Side-chain swaps in an antibody Fv directed at a clostridial GGDEF protein

The target was a GGDEF domain-containing protein from Clostridium: MAIISIDLNDFKIVNDTMGHNVGDELLCDFAKILKLTFEKYGFIGRMGGDEFIVILSGHDVTKVKKIIREFNNNILSFNTINNKKYKISASCGYAIRKKDEIISLKEVYKKADKNMYLNKRELKLASNNKEVISK

The starting antibody Fv, numbered sequentially along each chain, was: VH: QVQLVESGAEVKKPGSSVKVSCKASGGTFSNLSLSWVRQAPGQGPEWMGGIFPGPGLTKYAPKFQGRVTITADDFAGTVYMELSSLRSEDTAMYYCAKIDFGREGPFFGVWGKGTTVTVSS VL: QSVLTQPPSVSAAPGQKVTISCSGSSSNIGSYYVSWYQQLPGTAPKLLIYDNNKRPSGIPDRFSGSKSGTSATLGITGLQTGDEADYYCGTRDSGSNDLLVFGGGTKLTVL

Modelled complex:
């Protein structure tokens, strides 16, 4: 069993700078990407305004990494093939409960969420470095 | 192992329209991002537009905006390109190409073998 | 007329090495990854290099790519007669709404 924690980056910024109607459009588009990627593999839940969870059963690390790569590729396709005023950016982290492990679903989620936060930091650092290096 | 096969060659009169198809196989069609790219005789390739069938998104090159329409049929696994108000300058090889991403993309990783559209009186 | 400039032709003998340049600007090569395409006579283009310097499966390591500033270079060593083709660079250009722009192409002749 695996859990993927997903955070939609910069959602507050889009609401604050472009208005709630545009923010609602972004959420609808993001929901389409989530369904396109994950609905065939498991359950998709919304944990908050910009936070989502995916619960997968019967998947190993290799399969989960492939599904996450598929998700990231769908985001890139969305951002490349449109005329929208915004881009979609998401942070992901996952955790797997091995067959022999006795840990709660809540504990697996907390591990996935921690890994999602680390990914969010990595994306933030890469963005800042690109901004500093480019003219 | 995505494979792309365009429809057969076409001969058209100026002012008419052409609709060519690209059947995609070997992947999940709604996840494929596809482009139409043309190449006139003796010239380099030229991007016309692209489609992401799952969300139903399209993007068109400004040169072709207003004349090109790209659509998809998920059940047939097929993308269509319609080019209207044809001119002799539209005589070219038309390719279907898969849009791929490395670190950020984009590039065209898989190409069909193309189909000729000839516009003549 | 492309924003990406390539020499119209290059030539070398079998076994030799050539480079093919692609010159752009900060709005394209300076900001985005470069891809290279080989087009053999009478065929569709084929991906040769992506992400500036990466080869897809099946492309031999005698093909290489690099990027410096606003210029990209395709390198071909151990030239074979089967390498006679047109070669195109491609990249995104923030100065246009195009998904990808191509160079004008370089015809490689193996003498």
């Amino acid at each position: 069993m695996a859990i993927i924690s997903i955070d939609l980056n910069d959602f507050k910024i889009v609401n604050d700078t472009m208005g709630h109607n545009v923010g609602d459009e972004l959420l609808c588009d993001f929901a389409k990407i989530l369904k396109l990627t994950f609905e065939k593999y498991g359950f998709i839940g919304r944990m908050g305004g910009d936070e989502f969870i995916v619960i997968l059963s019967g998947h190993d690390v290799t399969k989960v990494k492939k599904i996450i790569r598929e998700f990231n590729n769908n985001i890139l396709s969305f951002n490349t093939i449109n005329n929208k005023k915004y881009k979609i950016s998401a942070s992901c982290g996952y955790a797997i409960r091995k067959k022999d492990e006795i840990i709660s679903l809540k504990e697996v989620y907390k591990k996935a969420d921690k890994n999602m936060y680390l990914n969010k930091r990595e994306l933030k650092l890469a963005s800042n470095n690109k901004e500093v290096i480019s003219k | 192992q995505v494979q792309l096969v365009e429809s057969g060659a076409e001969v058209k009169k100026p002012g008419s329209s052409v609709k060519v198809s690209c059947k995609a196989s070997g992947g999940t069609f709604s996840n494929l991002s596809l482009s139409w790219v043309r190449q006139a005789p003796g010239q380099g390739p030229e991007w016309m537009g692209g489609i992401f069938p799952g969300p139903g998104l399209t993007k068109y090159a400004p040169k072709f905006q207003g004349r090109v329409t790209i659509t998809a049929d998920d059940f047939a696994g097929t993308v269509y390109m319609e080019l209207s108000s044809l001119r002799s300058e539209d005589t070219a090889m038309y390719y279907c190409a898969k849009i791929d991403f490395g670190r950020e993309g984009p590039f065209f990783g898989v190409w069909g073998k193309g189909t000729t559209v000839t516009v003549s009186s | 007329q492309s924003v990406l400039t390539q020499p119209p032709s290059v030539s070398a003998a079998p076994g030799q090495k050539v480079t093919i340049s692609c010159s752009g600007s900060s709005s394209n090569i300076g900001s985005y990854y470069v891809s290279w395409y080989q087009q053999l006579p009478g065929t569709a283009p084929k991906l040769l290099i992506y992400d500036n310097n990466k080869r897809p499966s099946g492309i031999p390591d005698r093909f290489s790519g690099s990027k410096s500033g606003t210029s990209a270079t395709l390198g071909i060593t151990g030239l074979q007669t089967g390498d006679e083709a047109d070669y195109y660079c491609g990249t995104r250009d923030s100065g246009s709404n195009d998904l990808l722009v191509f160079g004008g192409g370089t015809k490689l002749t193996v003498l």

All structures and binding outcomes were predicted by computation, and none was measured.

The first mutant combined heavy-chain Phe52Gln and Lys59Leu. Due to these swaps, the predicted interaction was severely undermined. In the starting design, Phe52 of CDR-H2 lay against target Leu36, Asn74, Ser77, Phe78 and Ile81, and heavy-chain Lys59 also leaned on Ile81. The mutant could not be placed reliably on the target. Glutamine was probably a poor substitute for an aromatic ring on this largely nonpolar patch, although neither swap was tested alone.

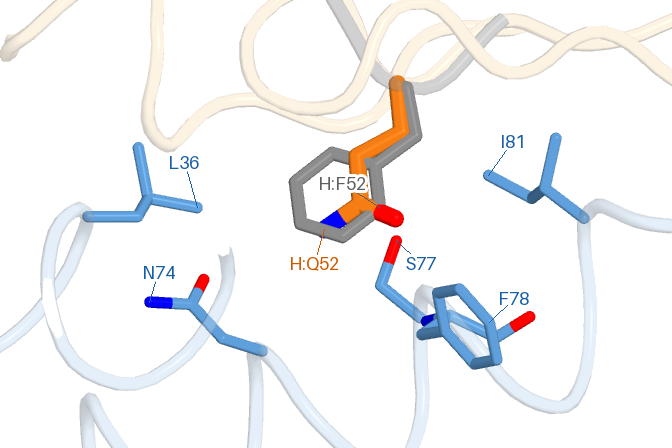
Heavy-chain Phe52Gln beside target Leu36, Asn74, Ser77, Phe78 and Ile81, with the old side chain gray, the new one orange and target residues blue. Here and below, any dashes link polar atoms that lie close in one sampled model; the text follows the consensus of the predictions, so the two can differ.

Engineered into the starting design, heavy-chain Gly50Ser and Pro106Gln greatly loosened predicted binding. Gly50 had only grazed target Ile81, while Pro106 of CDR-H3 had rested on target Thr80. No dependable structure of the new complex emerged. Glycine and proline both have unusual backbone preferences, so the swaps may have disturbed loop shape as well as packing.

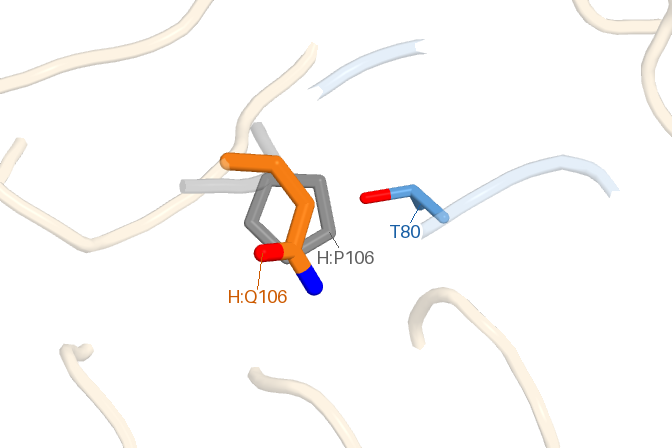
Heavy-chain Pro106Gln, laid onto the earlier design's pose, with target Thr80.

With heavy-chain Gly50Val and Phe101Ser, the complex was expected to be far less stable than that of the starting design. Phe101 of CDR-H3 had covered target Leu76, Ser77 and Thr80 along a helix. The mutant's position remained uncertain, but serine was plausibly too small to cover that surface, and valine may have crowded the space around position 50.

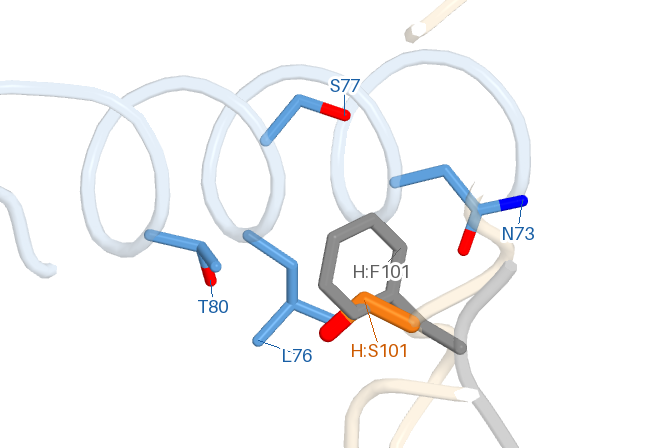
Heavy-chain Phe101Ser with target Asn73, Leu76, Ser77 and Thr80.

The heavy-chain Arg103Glu mutant behaved as an improved binder in the predictions and became the best design so far. The arginine, in CDR-H3, had made no consistent contact with the target, and the glutamate merely brushed target Leu76. Direct contacts therefore did not explain the gain, although the reversed charge may have suited the lysine-rich target at longer range.

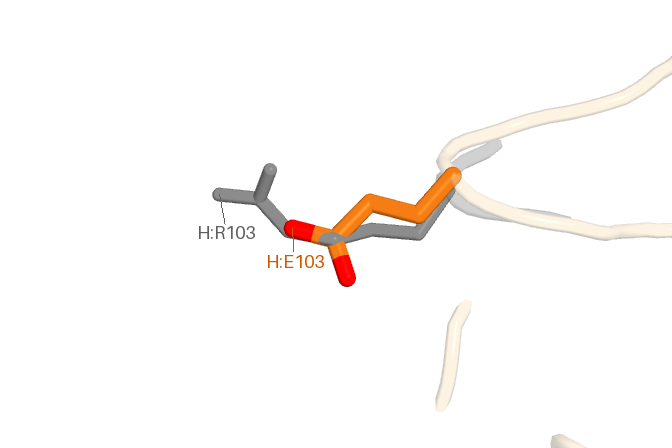
Heavy-chain Arg103Glu, with no target residue near enough to be drawn.

The light-chain swap Arg92Tyr left the predicted interaction essentially undisturbed and was not kept. Arg92 of CDR-L3 had placed its positive charge near target Lys87. Tyrosine removed this pairing of like charges but found no lasting contact of its own, which suggested that any repulsion had cost little.

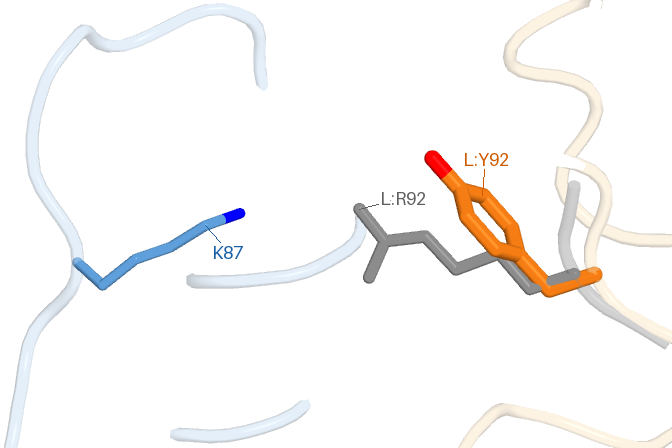
Light-chain Arg92Tyr with target Lys87.

Introduced into the best design so far, heavy-chain Asn31Ala and Ile51Tyr sharply weakened computed binding. Asn31 of CDR-H1 had touched target Leu36 and formed a hydrogen bond with target Glu70, whereas Ile51 of CDR-H2 had scarcely reached target Ile81. The mutant had no well-defined binding mode. An alanine side chain could not supply the hydrogen bond, and the bulky tyrosine may have distorted its loop, so either swap could have been responsible.

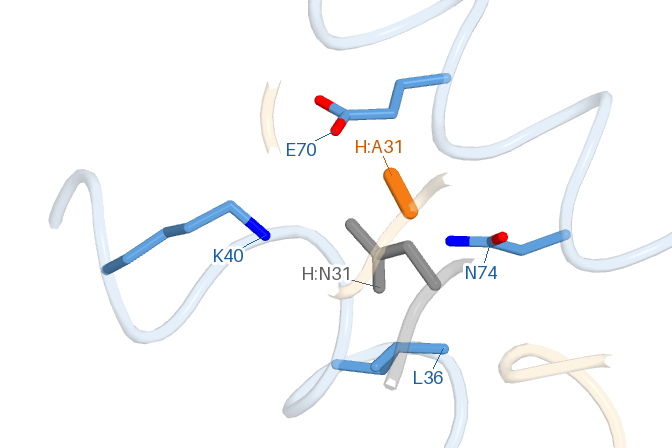
Heavy-chain Asn31Ala with target Leu36, Lys40, Glu70 and Asn74.

Once the binder acquired heavy-chain Asn31Met and Leu32Gln, the complex was predicted to be more stable, and both swaps were carried forward alongside Arg103Glu. Met31 gave up the hydrogen bond to target Glu70 but lay against target Leu36 and Asn74. Position 32 made no persistent target contact before or after, while heavy-chain Thr28 gained a hydrogen bond to target Lys40. The long, flexible methionine plausibly fitted this partly nonpolar surface better, though an indirect contribution from Gln32 could not be excluded.

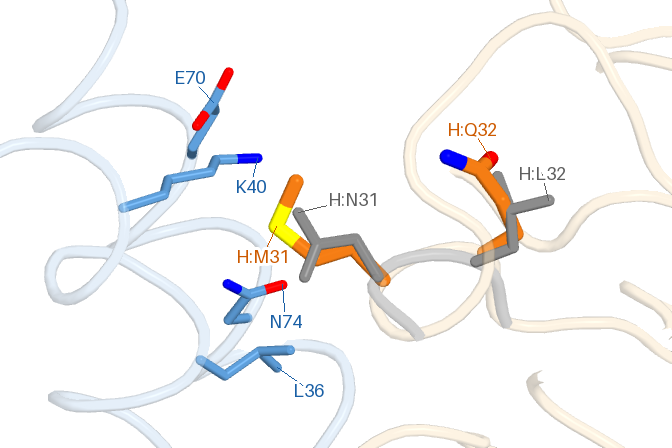
Heavy-chain Asn31Met and Leu32Gln with target Leu36, Lys40, Glu70 and Asn74.

The heavy-chain Leu57Val mutant was modelled as a badly compromised binder relative to the best design so far. Leu57 of CDR-H2 had been seated against target Phe78 and Asn82, and with valine no trustworthy arrangement of the complex was found. Valine is also hydrophobic, but it is shorter and branches nearer the backbone, so reach and shape appeared to matter here.

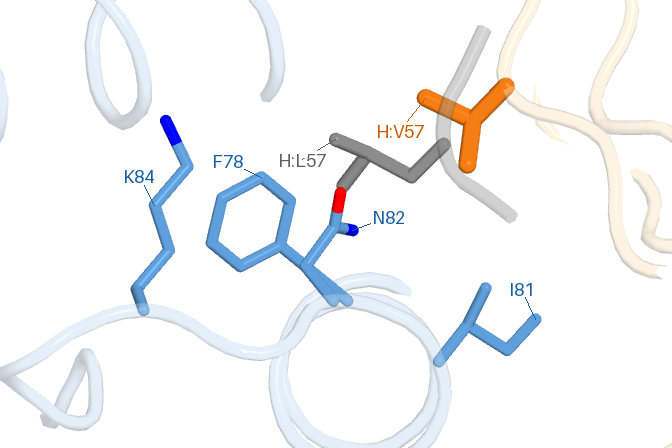
Heavy-chain Leu57Val with target Phe78, Ile81, Asn82 and Lys84.

Owing to heavy-chain Ser33Arg, the computed interaction was strongly undermined. Ser33 of CDR-H1 had formed a hydrogen bond with target Ser77. Arginine also bonded to Ser77, added a salt bridge to target Glu70 and a hydrogen bond to target Asn74, and pressed against Ser77 and Ile81. Elsewhere, heavy-chain Met31 exchanged target Asn74 for Glu70, heavy-chain Leu57 reached target Ile81, and heavy-chain Thr28 lost its bond to target Lys40. The many new contacts did not account for the outcome. Confining a large, charged side chain where a serine had sat may have cost more than they returned.

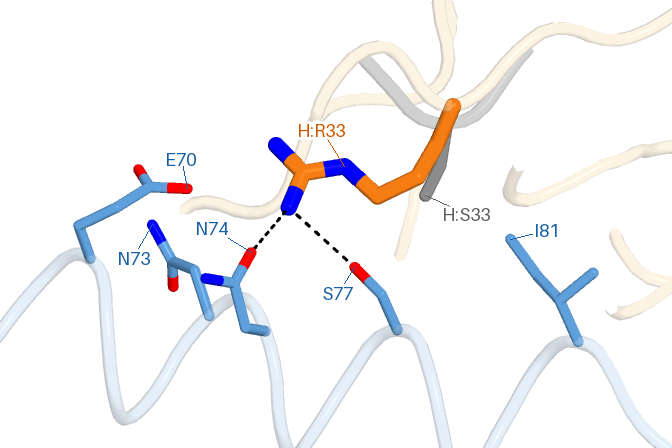
Heavy-chain Ser33Arg with target Glu70, Asn73, Asn74, Ser77 and Ile81.

Built into the best design so far, heavy-chain Ser30Lys and Pro55Leu tightened predicted binding, and both were retained. Lys30 of CDR-H1 settled against target Leu36, which the serine had only skimmed. Pro55 of CDR-H2 had lacked a regular partner, whereas leucine reached target Lys32, Ile33 and Phe78. Both swaps seemed to extend the nonpolar packing, lysine presumably through its hydrocarbon stem, but their shares of the gain were not separated.

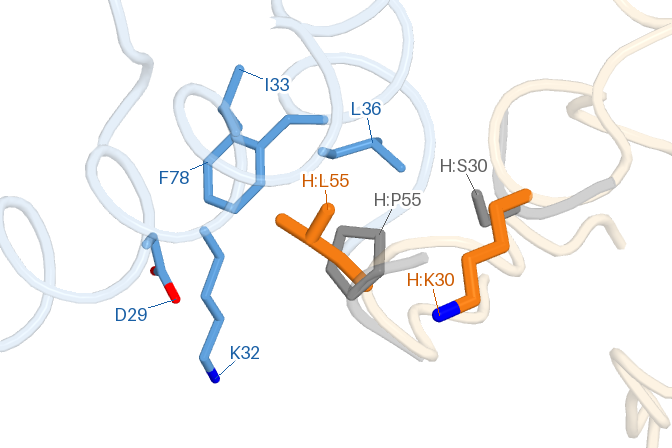
Heavy-chain Pro55Leu and Ser30Lys with target Asp29, Lys32, Ile33, Leu36 and Phe78.

With heavy-chain Ile99Tyr and Phe101Leu added to that design, the complex was expected to be much less stable. These CDR-H3 residues had shared one target helix, Ile99 meeting Ile81 and Phe101 spanning Leu76, Ser77 and Thr80. The mutant's placement was too uncertain to interpret. Tyrosine may have been too bulky at position 99, or leucine may have lacked the flat face useful at position 101.

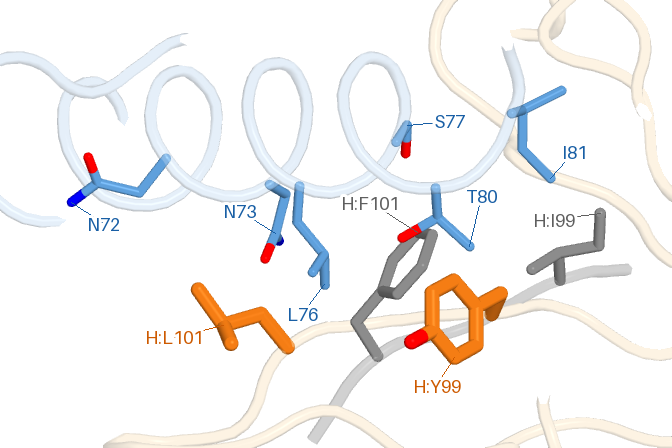
Heavy-chain Phe101Leu and Ile99Tyr with target Leu76, Ser77, Thr80 and Ile81.

The mutant carrying heavy-chain Ile51Leu and Phe101Thr behaved, by prediction, as a far poorer binder than the best design so far. Leu51 remained at the fringe of target Ile81, as the isoleucine had been. Thr101 kept target Leu76 but no longer reached Ser77 or Thr80, and heavy-chain Ile99 lost its contact with target Ile81 while heavy-chain Leu57 gained one. Reduced coverage of the helix by CDR-H3 was the likelier cause, though an effect of Leu51 remained possible.

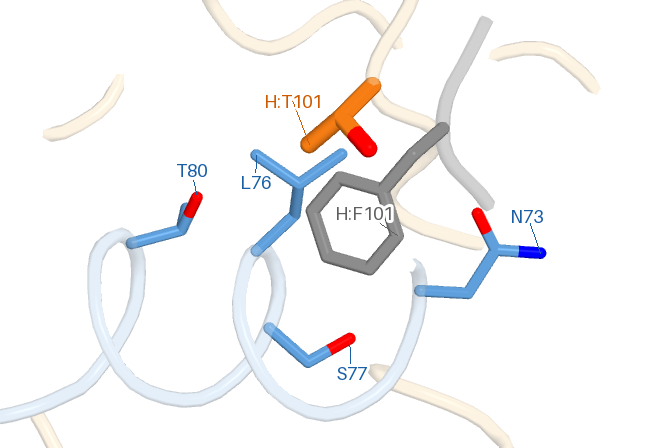
Heavy-chain Phe101Thr with target Asn73, Leu76, Ser77 and Thr80.

As a result of heavy-chain Ile51Leu and Leu55Asp, the modelled interaction was greatly weakened. Ile51 had been marginal to the interface, but Leu55 had nestled among target Lys32, Ile33 and Phe78. The mutant yielded no convincing bound structure. A carboxylate was probably unwelcome against the two nonpolar residues, despite the nearby lysine. However, Ile51Leu was also present in the preceding mutant and could have contributed to both losses.

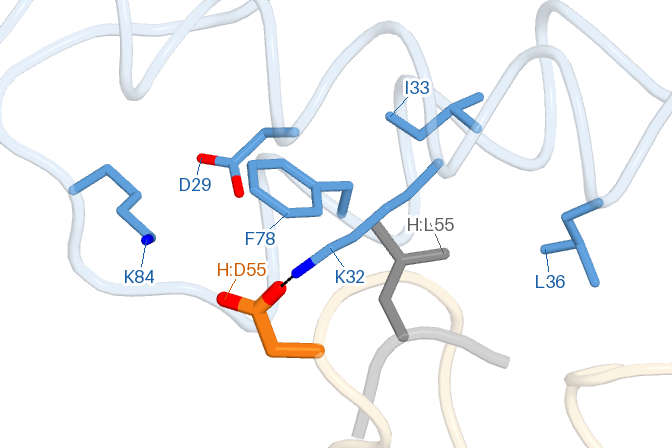
Heavy-chain Leu55Asp with target Asp29, Lys32, Ile33, Leu36 and Phe78.

Engineered into the best design so far, heavy-chain Phe101His roughly preserved predicted binding and was not adopted. Histidine still lay on target Leu76 and Thr80 and now formed a hydrogen bond with target Ser77. Heavy-chain Leu57 and Glu104 also picked up contacts with target Ile81 and Lys130, respectively. Set beside the serine, leucine and threonine mutants, each of which carried a second swap, this suggested that a flat aromatic ring mattered more here than hydrophobicity alone.

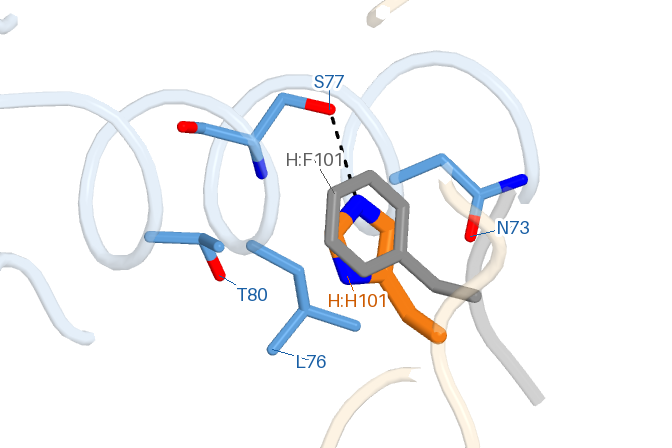
Heavy-chain Phe101His with target Asn73, Leu76, Ser77 and Thr80.

The best design overall carried heavy-chain Ser30Lys, Asn31Met, Leu32Gln, Pro55Leu and Arg103Glu. Its interface was modelled with confidence, and it was predicted to bind far better than the starting design.

Its sequence was: VH: QVQLVESGAEVKKPGSSVKVSCKASGGTFKMQSLSWVRQAPGQGPEWMGGIFPGLGLTKYAPKFQGRVTITADDFAGTVYMELSSLRSEDTAMYYCAKIDFGEEGPFFGVWGKGTTVTVSS VL: QSVLTQPPSVSAAPGQKVTISCSGSSSNIGSYYVSWYQQLPGTAPKLLIYDNNKRPSGIPDRFSGSKSGTSATLGITGLQTGDEADYYCGTRDSGSNDLLVFGGGTKLTVL

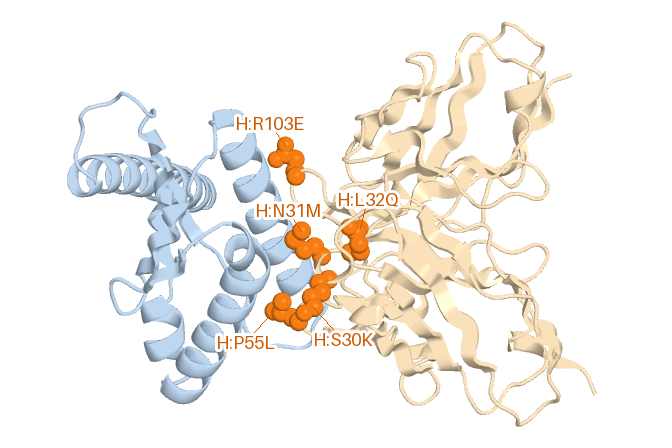
The whole final complex, with the target pale blue, the binder pale orange and the side chains that differ from the start as orange spheres.

Taken together, the predictions favored a binder that covered the target's helical face around Leu36, Ser77 and Phe78, and the adjoining Ile81, with well-fitted and mostly nonpolar heavy-chain residues. At the centre they favored an aromatic Phe52, accompanied by leucines at positions 55 and 57 against target Phe78. Long side chains at heavy-chain positions 30 and 31 appeared to suit target Leu36, while the small Ser33 bonded to target Ser77. Heavy-chain position 101 accepted either phenylalanine or histidine. Heavy-chain Lys59 and Ile99 supported target Ile81, and heavy-chain Pro106 and light-chain Leu99 met target Thr80. At the periphery, glutamate was preferred to arginine at heavy-chain position 103.

The changes most clearly disfavored, both in the heavy chain, were a bulky arginine at position 33 and a shorter valine at position 57. The paired swaps argued, less directly, against losing the rings at 52 and 101, placing a negative charge at 55, or altering Gly50, Ile51 and Pro106. Predicted binding seemed to benefit more from extending the packing around an intact core than from forcing additional polar bonds into it.